# Nanobody mutants against a BppU N-terminal domain-containing protein from Sphingobium jiangsuense

Target sequence: MRTERMDIRVYRNADYCEDWQLNDNIGAPIDLTGCTLDLKIRANAGQGSIVAAATIDLHDPENGIFTVTIDGASLSSVAGAGEIIRLAYDLRVTYPDGIQAIPVAGHIILTPGVTY

Starting nanobody, numbered sequentially along the chain: QVQLVESGGGLVQTGGSLRLSCAASGRDVSKDSFGWFRQAPGKEREFVSSILPFGDRTFYANSVKGRFTISRDNAKNTVYLQMNSLKAEDTAVYYCAASNSYLLAIRTASSYQYWGQGTQVTVSS

In silico complex, binder last:
């Protein structure tokens, strides 16, 4: 499984909520039945404390579809409130046999909001 | 060389219907994810609907559920958007988009790599 690079824009005053689908190299959905999905956010890859974790709802595993939610409030303690801040993240899939893969990695683009 | 060409836009009265077409070349509508997005003047492009490959799994924005229907015709390599019960707030340029990525964020425009030029839909009261 290849690692796709994707950045996620999250506003400090809002939540990110989106359906994602994982596909194979011919465009067919990957069956995620029995898998565990985990998405963690850190200031830098491989370093430091977890800043936040996404909530993942694997509601259609046979079609490789799940909902990723990142609460803006969980990122409220990140310094630089008036700046655009880049945090590292990846998605890890743990298969029923215990094999782990990283199909997605990138940055959270934490963006200042105006309504608060 | 991938081309997506939208057609079927126009002027219609509130409560009316239109069917948009997206003719694809260079991509197979049965194997790629296809989506419709729309953009009104001064607004960001927003998700309308998508259809996933290898089945008929479809997604709709809440604002269009029950009124719009996405479909595909594999023989014509074309994706359709049937728009019924049109409202003034549906006025926008409608874009067809396609994705061949290992990851699709279904409602996110940046997950789609190929885009048409758009077709104008205007709903008058």
């Amino acid at each position: 499984m290849r690692t796709e690079r994707m950045d996620i824009r999250v506003y400090r005053n809002a939540d990110y909520c989106e359906d994602w689908q994982l596909n194979d190299n011919i465009g067919a959905p990957i069956d995620l039945t029995g898998c565990t999905l985990d998405l963690k956010i850190r200031a830098n890859a491989g370093q430091g404390s977890i800043v936040a974790a996404a909530t993942i709802d694997l509601h259609d595993p046979e079609n490789g579809i799940f909902t990723v939610t990142i609460d803006g409030a969980s990122l409220s303690s990140v310094a630089g409130a008036g700046e655009i801040i880049r945090l590292a993240y990846d998605l890890r899939v743990t298969y029923p046999d215990g094999i782990q893969a990283i199909p997605v990695a990138g940055h959270i683009i934490l963006t200042p909001g105006v309504t608060y | 060389q991938v081309q997506l060409v939208e057609s079927g836009g126009g002027l219609v009265q509130t409560g009316g219907s239109l069917r948009l077409s997206c003719a694809a070349s260079g991509r197979d509508v049965s194997k790629d994810s296809f989506g419709w997005f729309r953009q009104a003047p001064g607004k960001e492009r927003e998700f309308v609907s998508s259809i996933l490959p290898f089945g008929d799994r479809t997604f709709y924005a809440n604002s269009v559920k029950g009124r719009f229907t996405i479909s595909r015709d594999n023989a014509k390599n074309t994706v359709y958007l049937q728009m019924n019960s049109l409202k003034a707030e549906d006025t926008a340029v409608y874009y067809c988009a396609a994705s061949n990525s290992y990851l699709l964020a279904i409602r996110t425009a940046s997950s789609y790599q190929y885009w048409g030029q758009g077709t104008q839909v205007t709903v008058s009261s």

All structures and changes in binding described here are predictions, not measurements.

## K31D, F59P, Y102W

The binder with K31D, F59P and Y102W should bind far less avidly than the incumbent, which is the starting design. Originally, K31 in CDR1 grazes target G27, and F59 in CDR2 rests on target I65. Y102 in CDR3 lies against target R2, D24 and N25 and pairs its backbone with N23. The mutant cannot be placed reliably, so the responsible change is unknown.

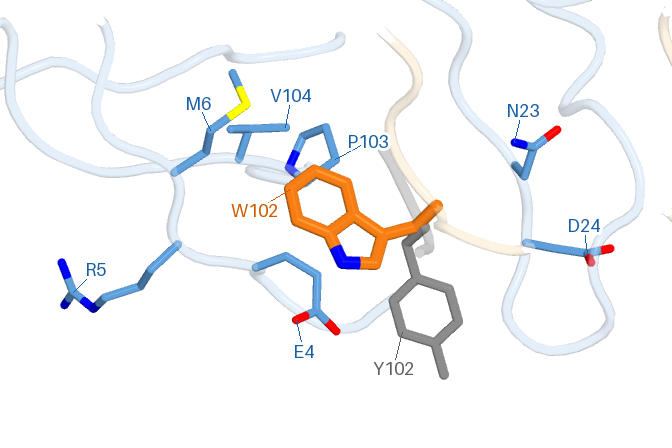
Y102W near target E4, N23 and D24, with the old side chain gray, the new one orange and target residues blue. In every panel, a dashed line is a polar contact in that particular model; only those that persist from model to model count as bonds in the text.

## F54Y, A105G, T108S

Together, F54Y, A105G and T108S seem to hurt predicted binding severely. In the incumbent, F54 in CDR2 covers the target's G27–P29 loop, while CDR3 meets target E18 through A105 packing and T108 hydrogen bonds. The mutant's pose is uncertain, but glycine may loosen CDR3 as well as removing a packing surface.

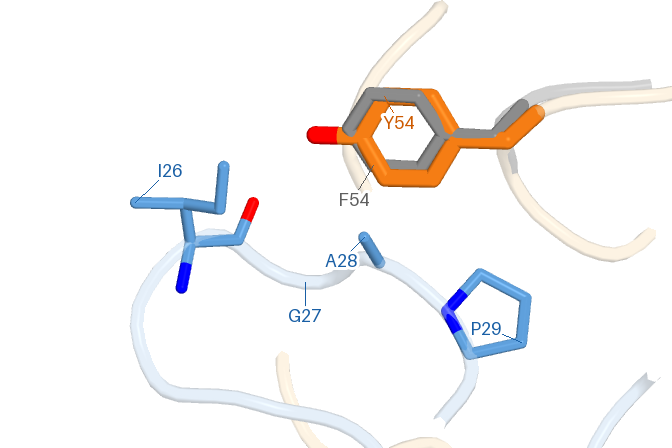
F54Y beside target I26–P29, overlaid on the incumbent's pose.

## Y102W, L104N, R107F

Of the incumbent and the Y102W/L104N/R107F mutant, the incumbent is predicted to bind far better. Its L104 pairs backbones with target Q21, and R107 forms salt bridges with target E18 and D19. No dependable pose emerges for the mutant. Phenylalanine cannot complement those acids, a plausible cost alongside the other CDR3 changes.

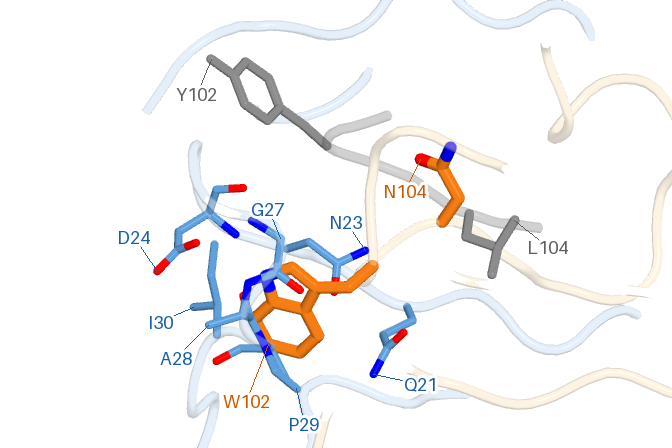
Y102W and L104N near target Q21, N23 and D24, overlaid on the incumbent's pose.

## L103G, S111E

The binder with L103G and S111E should bind much less avidly than the incumbent. L103 occupies a largely hydrophobic patch of target E4, M6, W20, L22 and V104, whereas S111 only brushes M6. The mutant's placement is unresolved, but glycine would presumably leave that patch unfilled.

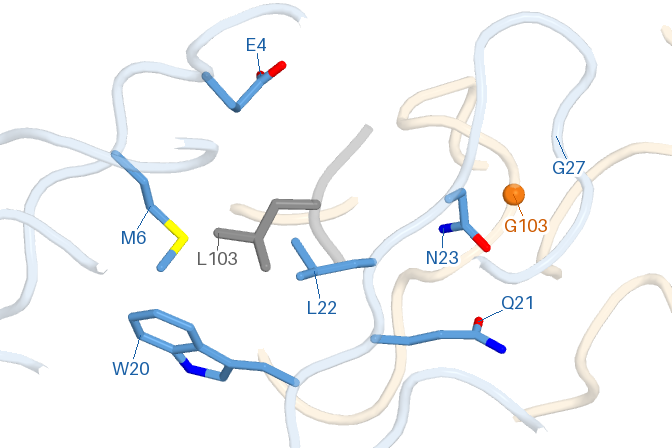
L103G near target M6, W20 and L22, overlaid on the incumbent's pose.

## S101G, Y102E, L103F

The S101G, Y102E and L103F changes seem to help predicted binding, and this mutant becomes the incumbent. F103 meets the same target patch as leucine and may fill it more completely. E102 retains contact with target N23, D24 and N25, while hydrogen bonding to the R2 backbone and, through its own backbone, to E4. Position 101 remains at the fringe of target E4 and N23. The changes share the credit.

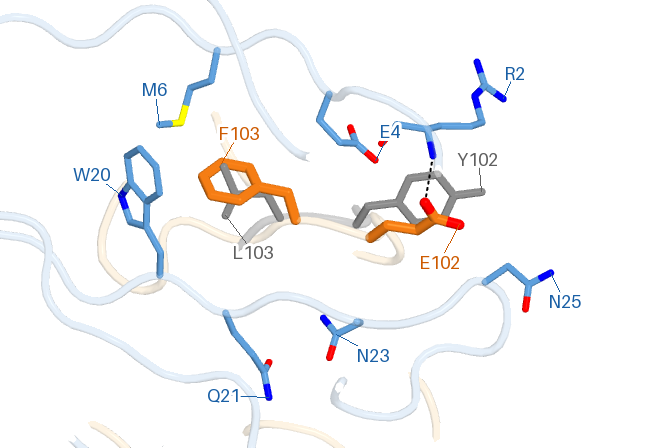
Y102E and L103F with target R2, E4, M6, W20 and N23.

## S33P, R57Y, F59T

Between the incumbent and the S33P/R57Y/F59T mutant, prediction strongly favors the incumbent. Y57 still touches target I65 but lacks arginine's salt bridge with D60. T59 gives up phenylalanine's packing against target D19 and I65, and P33 loses a faint touch on Q21. Binder R107 also loses its bridge to target D19, suggesting that the disturbance reaches CDR3.

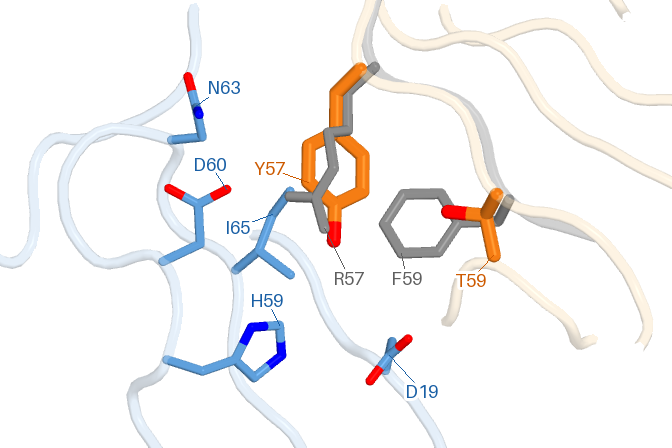
R57Y and F59T near target D19, D60 and I65.

## R57Y, F103R, I106Y

The binder with R57Y, F103R and I106Y should bind far less avidly than the incumbent. No trustworthy pose results. The changes remove the charge facing target D60, introduce one at the hydrophobic patch around target W20, and enlarge a residue whose backbone pairs with target D19. Any of these could be costly.

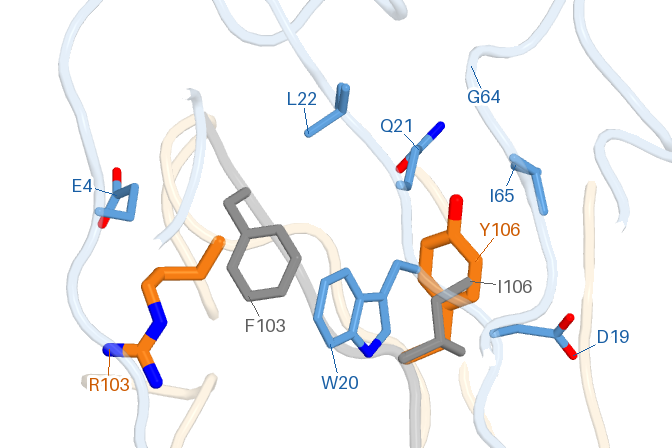
F103R and I106Y near target D19, W20 and I65, overlaid on the incumbent's pose.

## L52I, F54Y

The CDR2 changes L52I and F54Y seem to help in the prediction, and both are carried forward. Y54 still covers target G27–P29, and its hydroxyl allows a hydrogen bond to the I26 backbone. Position 52 moves from target I65 to Q21 and N63. Binder G101 gains a backbone hydrogen bond to target N23 and binder I106 reaches Q21, although binder R57 leaves I65. F54Y also appeared in an earlier, much poorer mutant, so its companions evidently matter.

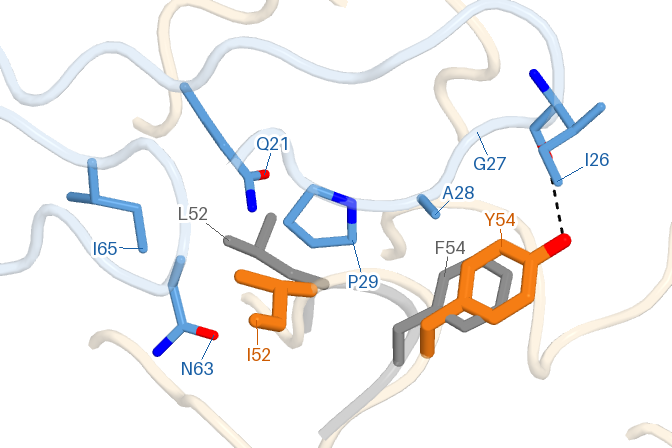
F54Y and L52I with target Q21, I26–P29 and N63.

## K31Q, F59R, E102H

Against the K31Q/F59R/E102H mutant, the incumbent is by far the better predicted binder. Q31, like lysine, only skims target G27. R59 forms a salt bridge with target D19 and still touches I65. H102 hydrogen bonds to the target backbone at N23 and D24 but loses the bond to R2. The new polar contacts may not repay the loss of the phenyl ring and the glutamate.

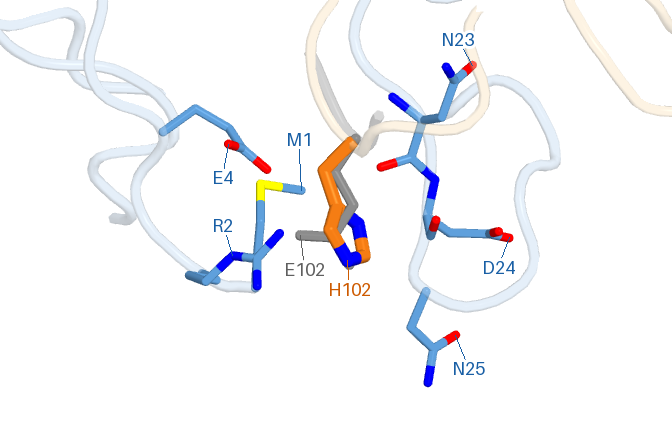
E102H beside target R2, N23, D24 and N25.

## I52T, P53K, R107E

The binder with I52T, P53K and R107E should bind much less avidly than the incumbent. E107 replaces the salt bridge to target D19 with a negative charge close to both E18 and D19, making repulsion a likely cause. T52 keeps target Q21 but loses N63. K53 gains a hydrogen bond to the target G27 backbone, while binder Y54 loses its bond to I26.

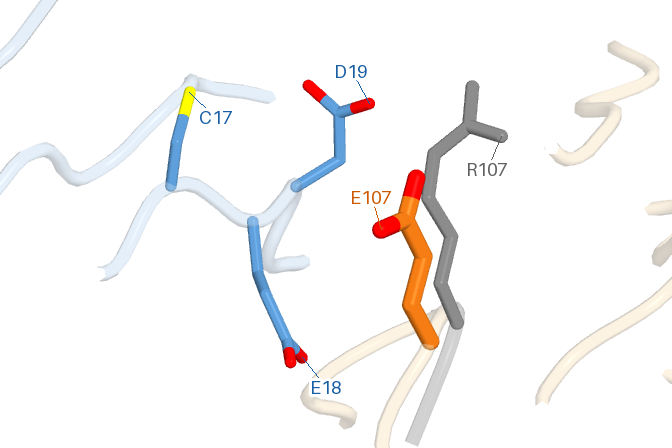
R107E beside target E18 and D19.

## D32I, P53A, G55S

The D32I, P53A and G55S changes seem to improve predicted binding, giving a new incumbent. Position 32 has no persistent target contact before or after. A53, like proline, is only lightly in touch with target G27 and P29, and S55 just reaches N63. Binder R27 replaces Y54 in hydrogen bonding to the target I26 backbone, and binder I52 loses its packing against Q21 and N63. These contacts do not readily explain the gain.

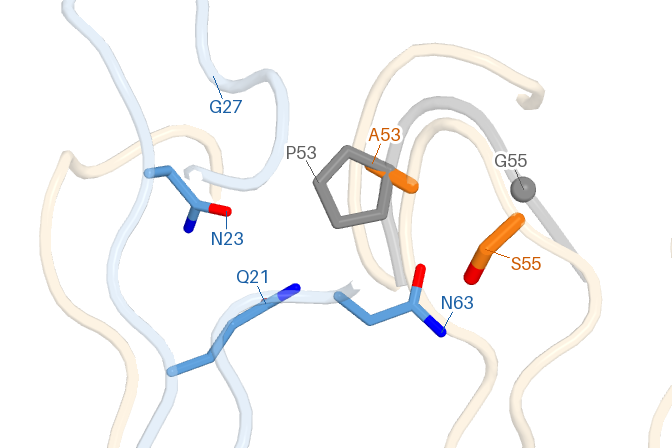
P53A and G55S near target G27 and N63.

## A53F, Y54F

Of the incumbent and the A53F/Y54F mutant, the better predicted binder is the incumbent. F53 presses against target G27, but position 54 retreats from G27–P29 to P29 alone, and binder R27 loses its bond to target I26. A bulky neighbor may keep the ring at 54 from lying along this loop.

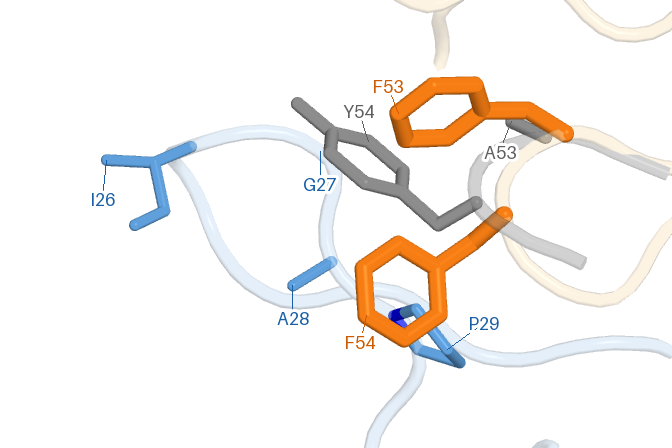
Y54F and A53F beside target I26–P29.

## I52V, I106L, T108N

The binder with I52V, I106L and T108N should bind less avidly than the incumbent. V52 makes firmer contact with target Q21. L106 preserves the contacts with target D19 and I65 and adds Q21, while N108 stays marginal to E18. The contacts offer no clear reason for the decline.

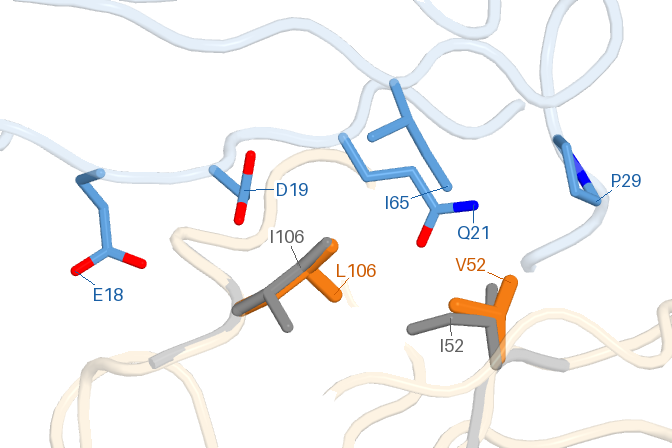
I106L and I52V near target D19, Q21 and I65.

## R27P, S55D, F59R

The R27P, S55D and F59R changes seem to hurt predicted binding badly. P27 cannot maintain arginine's hydrogen bond to target I26, although D55 gains one to N63. R59 gives up the packing against target I65 and bridges to D19, which loses its bridge to binder R107. The arginines may be competing for one carboxylate.

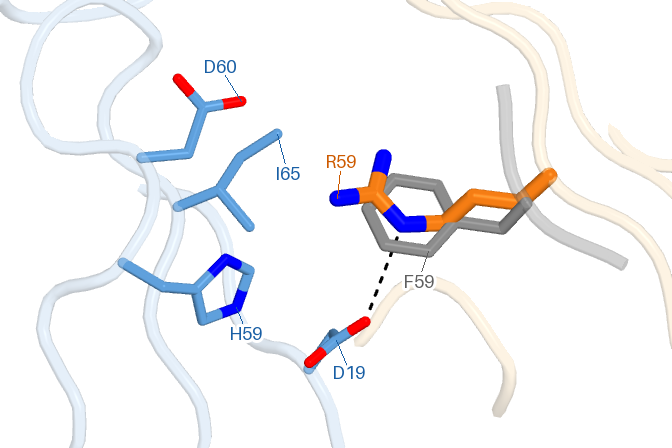
F59R near target D19, D60 and I65.

## E102Y, T108S, A109Q

Between the incumbent and the E102Y/T108S/A109Q mutant, the incumbent is expected to bind better. The restored Y102 lies against target R2, E4, D24 and N25 but lacks glutamate's hydrogen bond to the R2 backbone, which may be worth more than the extra packing. S108 gains a backbone hydrogen bond to target E18, and position 109 remains out of steady contact.

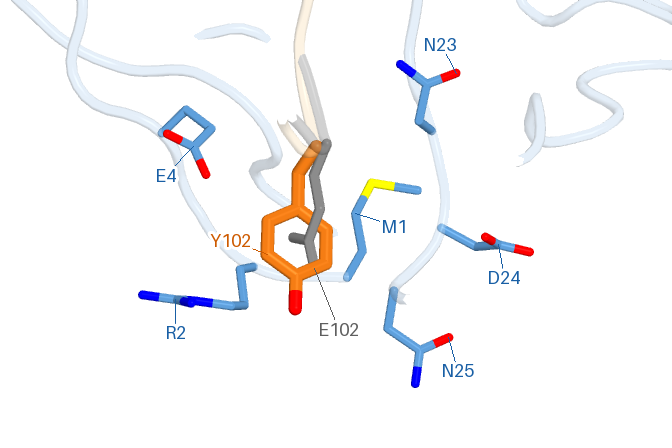
E102Y beside target R2, E4, D24 and N25.

## G101L, A105Y

The binder with G101L and A105Y should bind far less avidly than the incumbent. The pose changes. L101 meets target E4 and M6 in place of glycine's backbone bond to N23, and Y105 pairs backbones with target Q21, whereas alanine sat against E18. The original arrangement may lack room for one or both larger side chains.

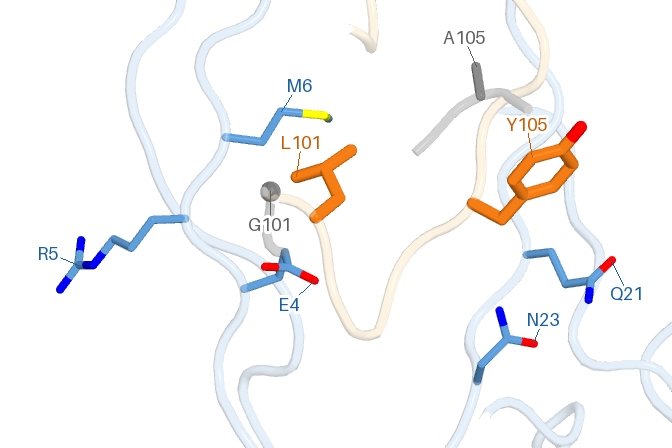
A105Y and G101L near target E4, M6 and Q21, with the old binder overlaid on the new pose.

## I52P, Y54I, F59P

The I52P, Y54I and F59P changes seem to hurt considerably in the prediction. P52 remains peripheral to target Q21 and I65. I54 reaches only P29 of the target loop, P59 loses D19 and I65, and binder R27 loses its bond to I26. Removing both rings probably strips away useful packing, and the prolines may distort CDR2.

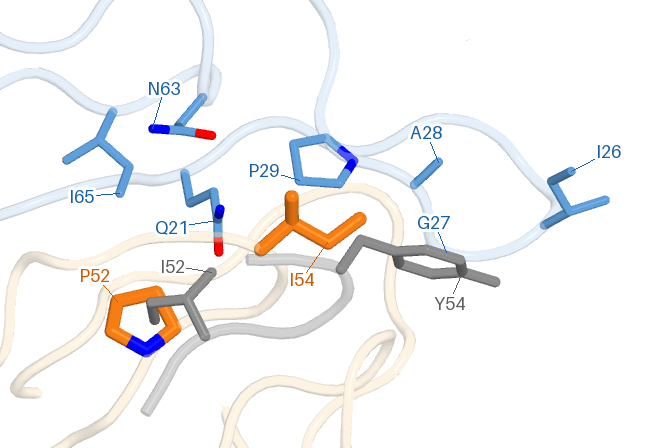
Y54I and I52P near target Q21, G27–P29 and I65.

## Final design

The best design carries D32I, L52I, P53A, F54Y, G55S, S101G, Y102E and L103F. It is predicted to bind far better than the start, with a confidently modelled interface.

Final sequence: QVQLVESGGGLVQTGGSLRLSCAASGRDVSKISFGWFRQAPGKEREFVSSIIAYSDRTFYANSVKGRFTISRDNAKNTVYLQMNSLKAEDTAVYYCAASNGEFLAIRTASSYQYWGQGTQVTVSS

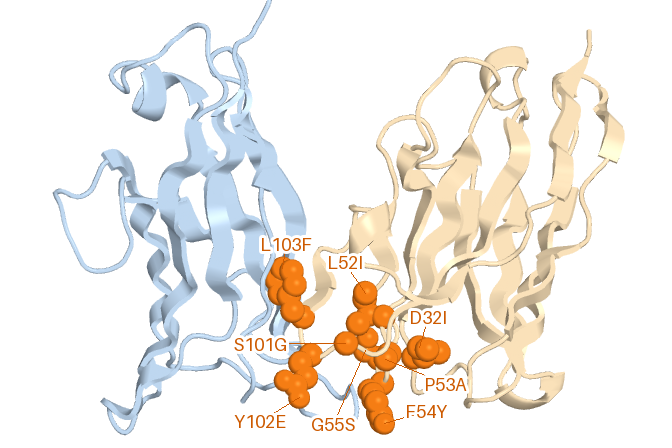
The final complex, with the target pale blue, the binder pale orange and side chains that differ from the start as orange spheres.

## What the predictions favor

CDR3 carries the modelled interface, with the backbones of binder residues 102, 104 and 106 pairing with target N23, Q21 and D19. The predictions favor small residues at 101 and 105, glutamate at 102 to reach the target R2 backbone, and a large hydrophobic residue at 103 for target M6, W20 and V104. Isoleucine at 106 suits target D19 and I65, and arginine at 107 suits the acidic E18 and D19.

In CDR2, they favor a small residue at 53, tyrosine at 54 over target G27–P29, arginine at 57 opposite D60, and phenylalanine at 59 against D19 and I65. In CDR1, R27 adds a hydrogen bond to the target I26 backbone.

Changes to avoid include glycine or arginine at 103, bulk at 101 and 105, and replacement of R57, F59 or R107, even where a new salt bridge forms. Every mutant combines several changes, so these preferences for individual positions remain inferences.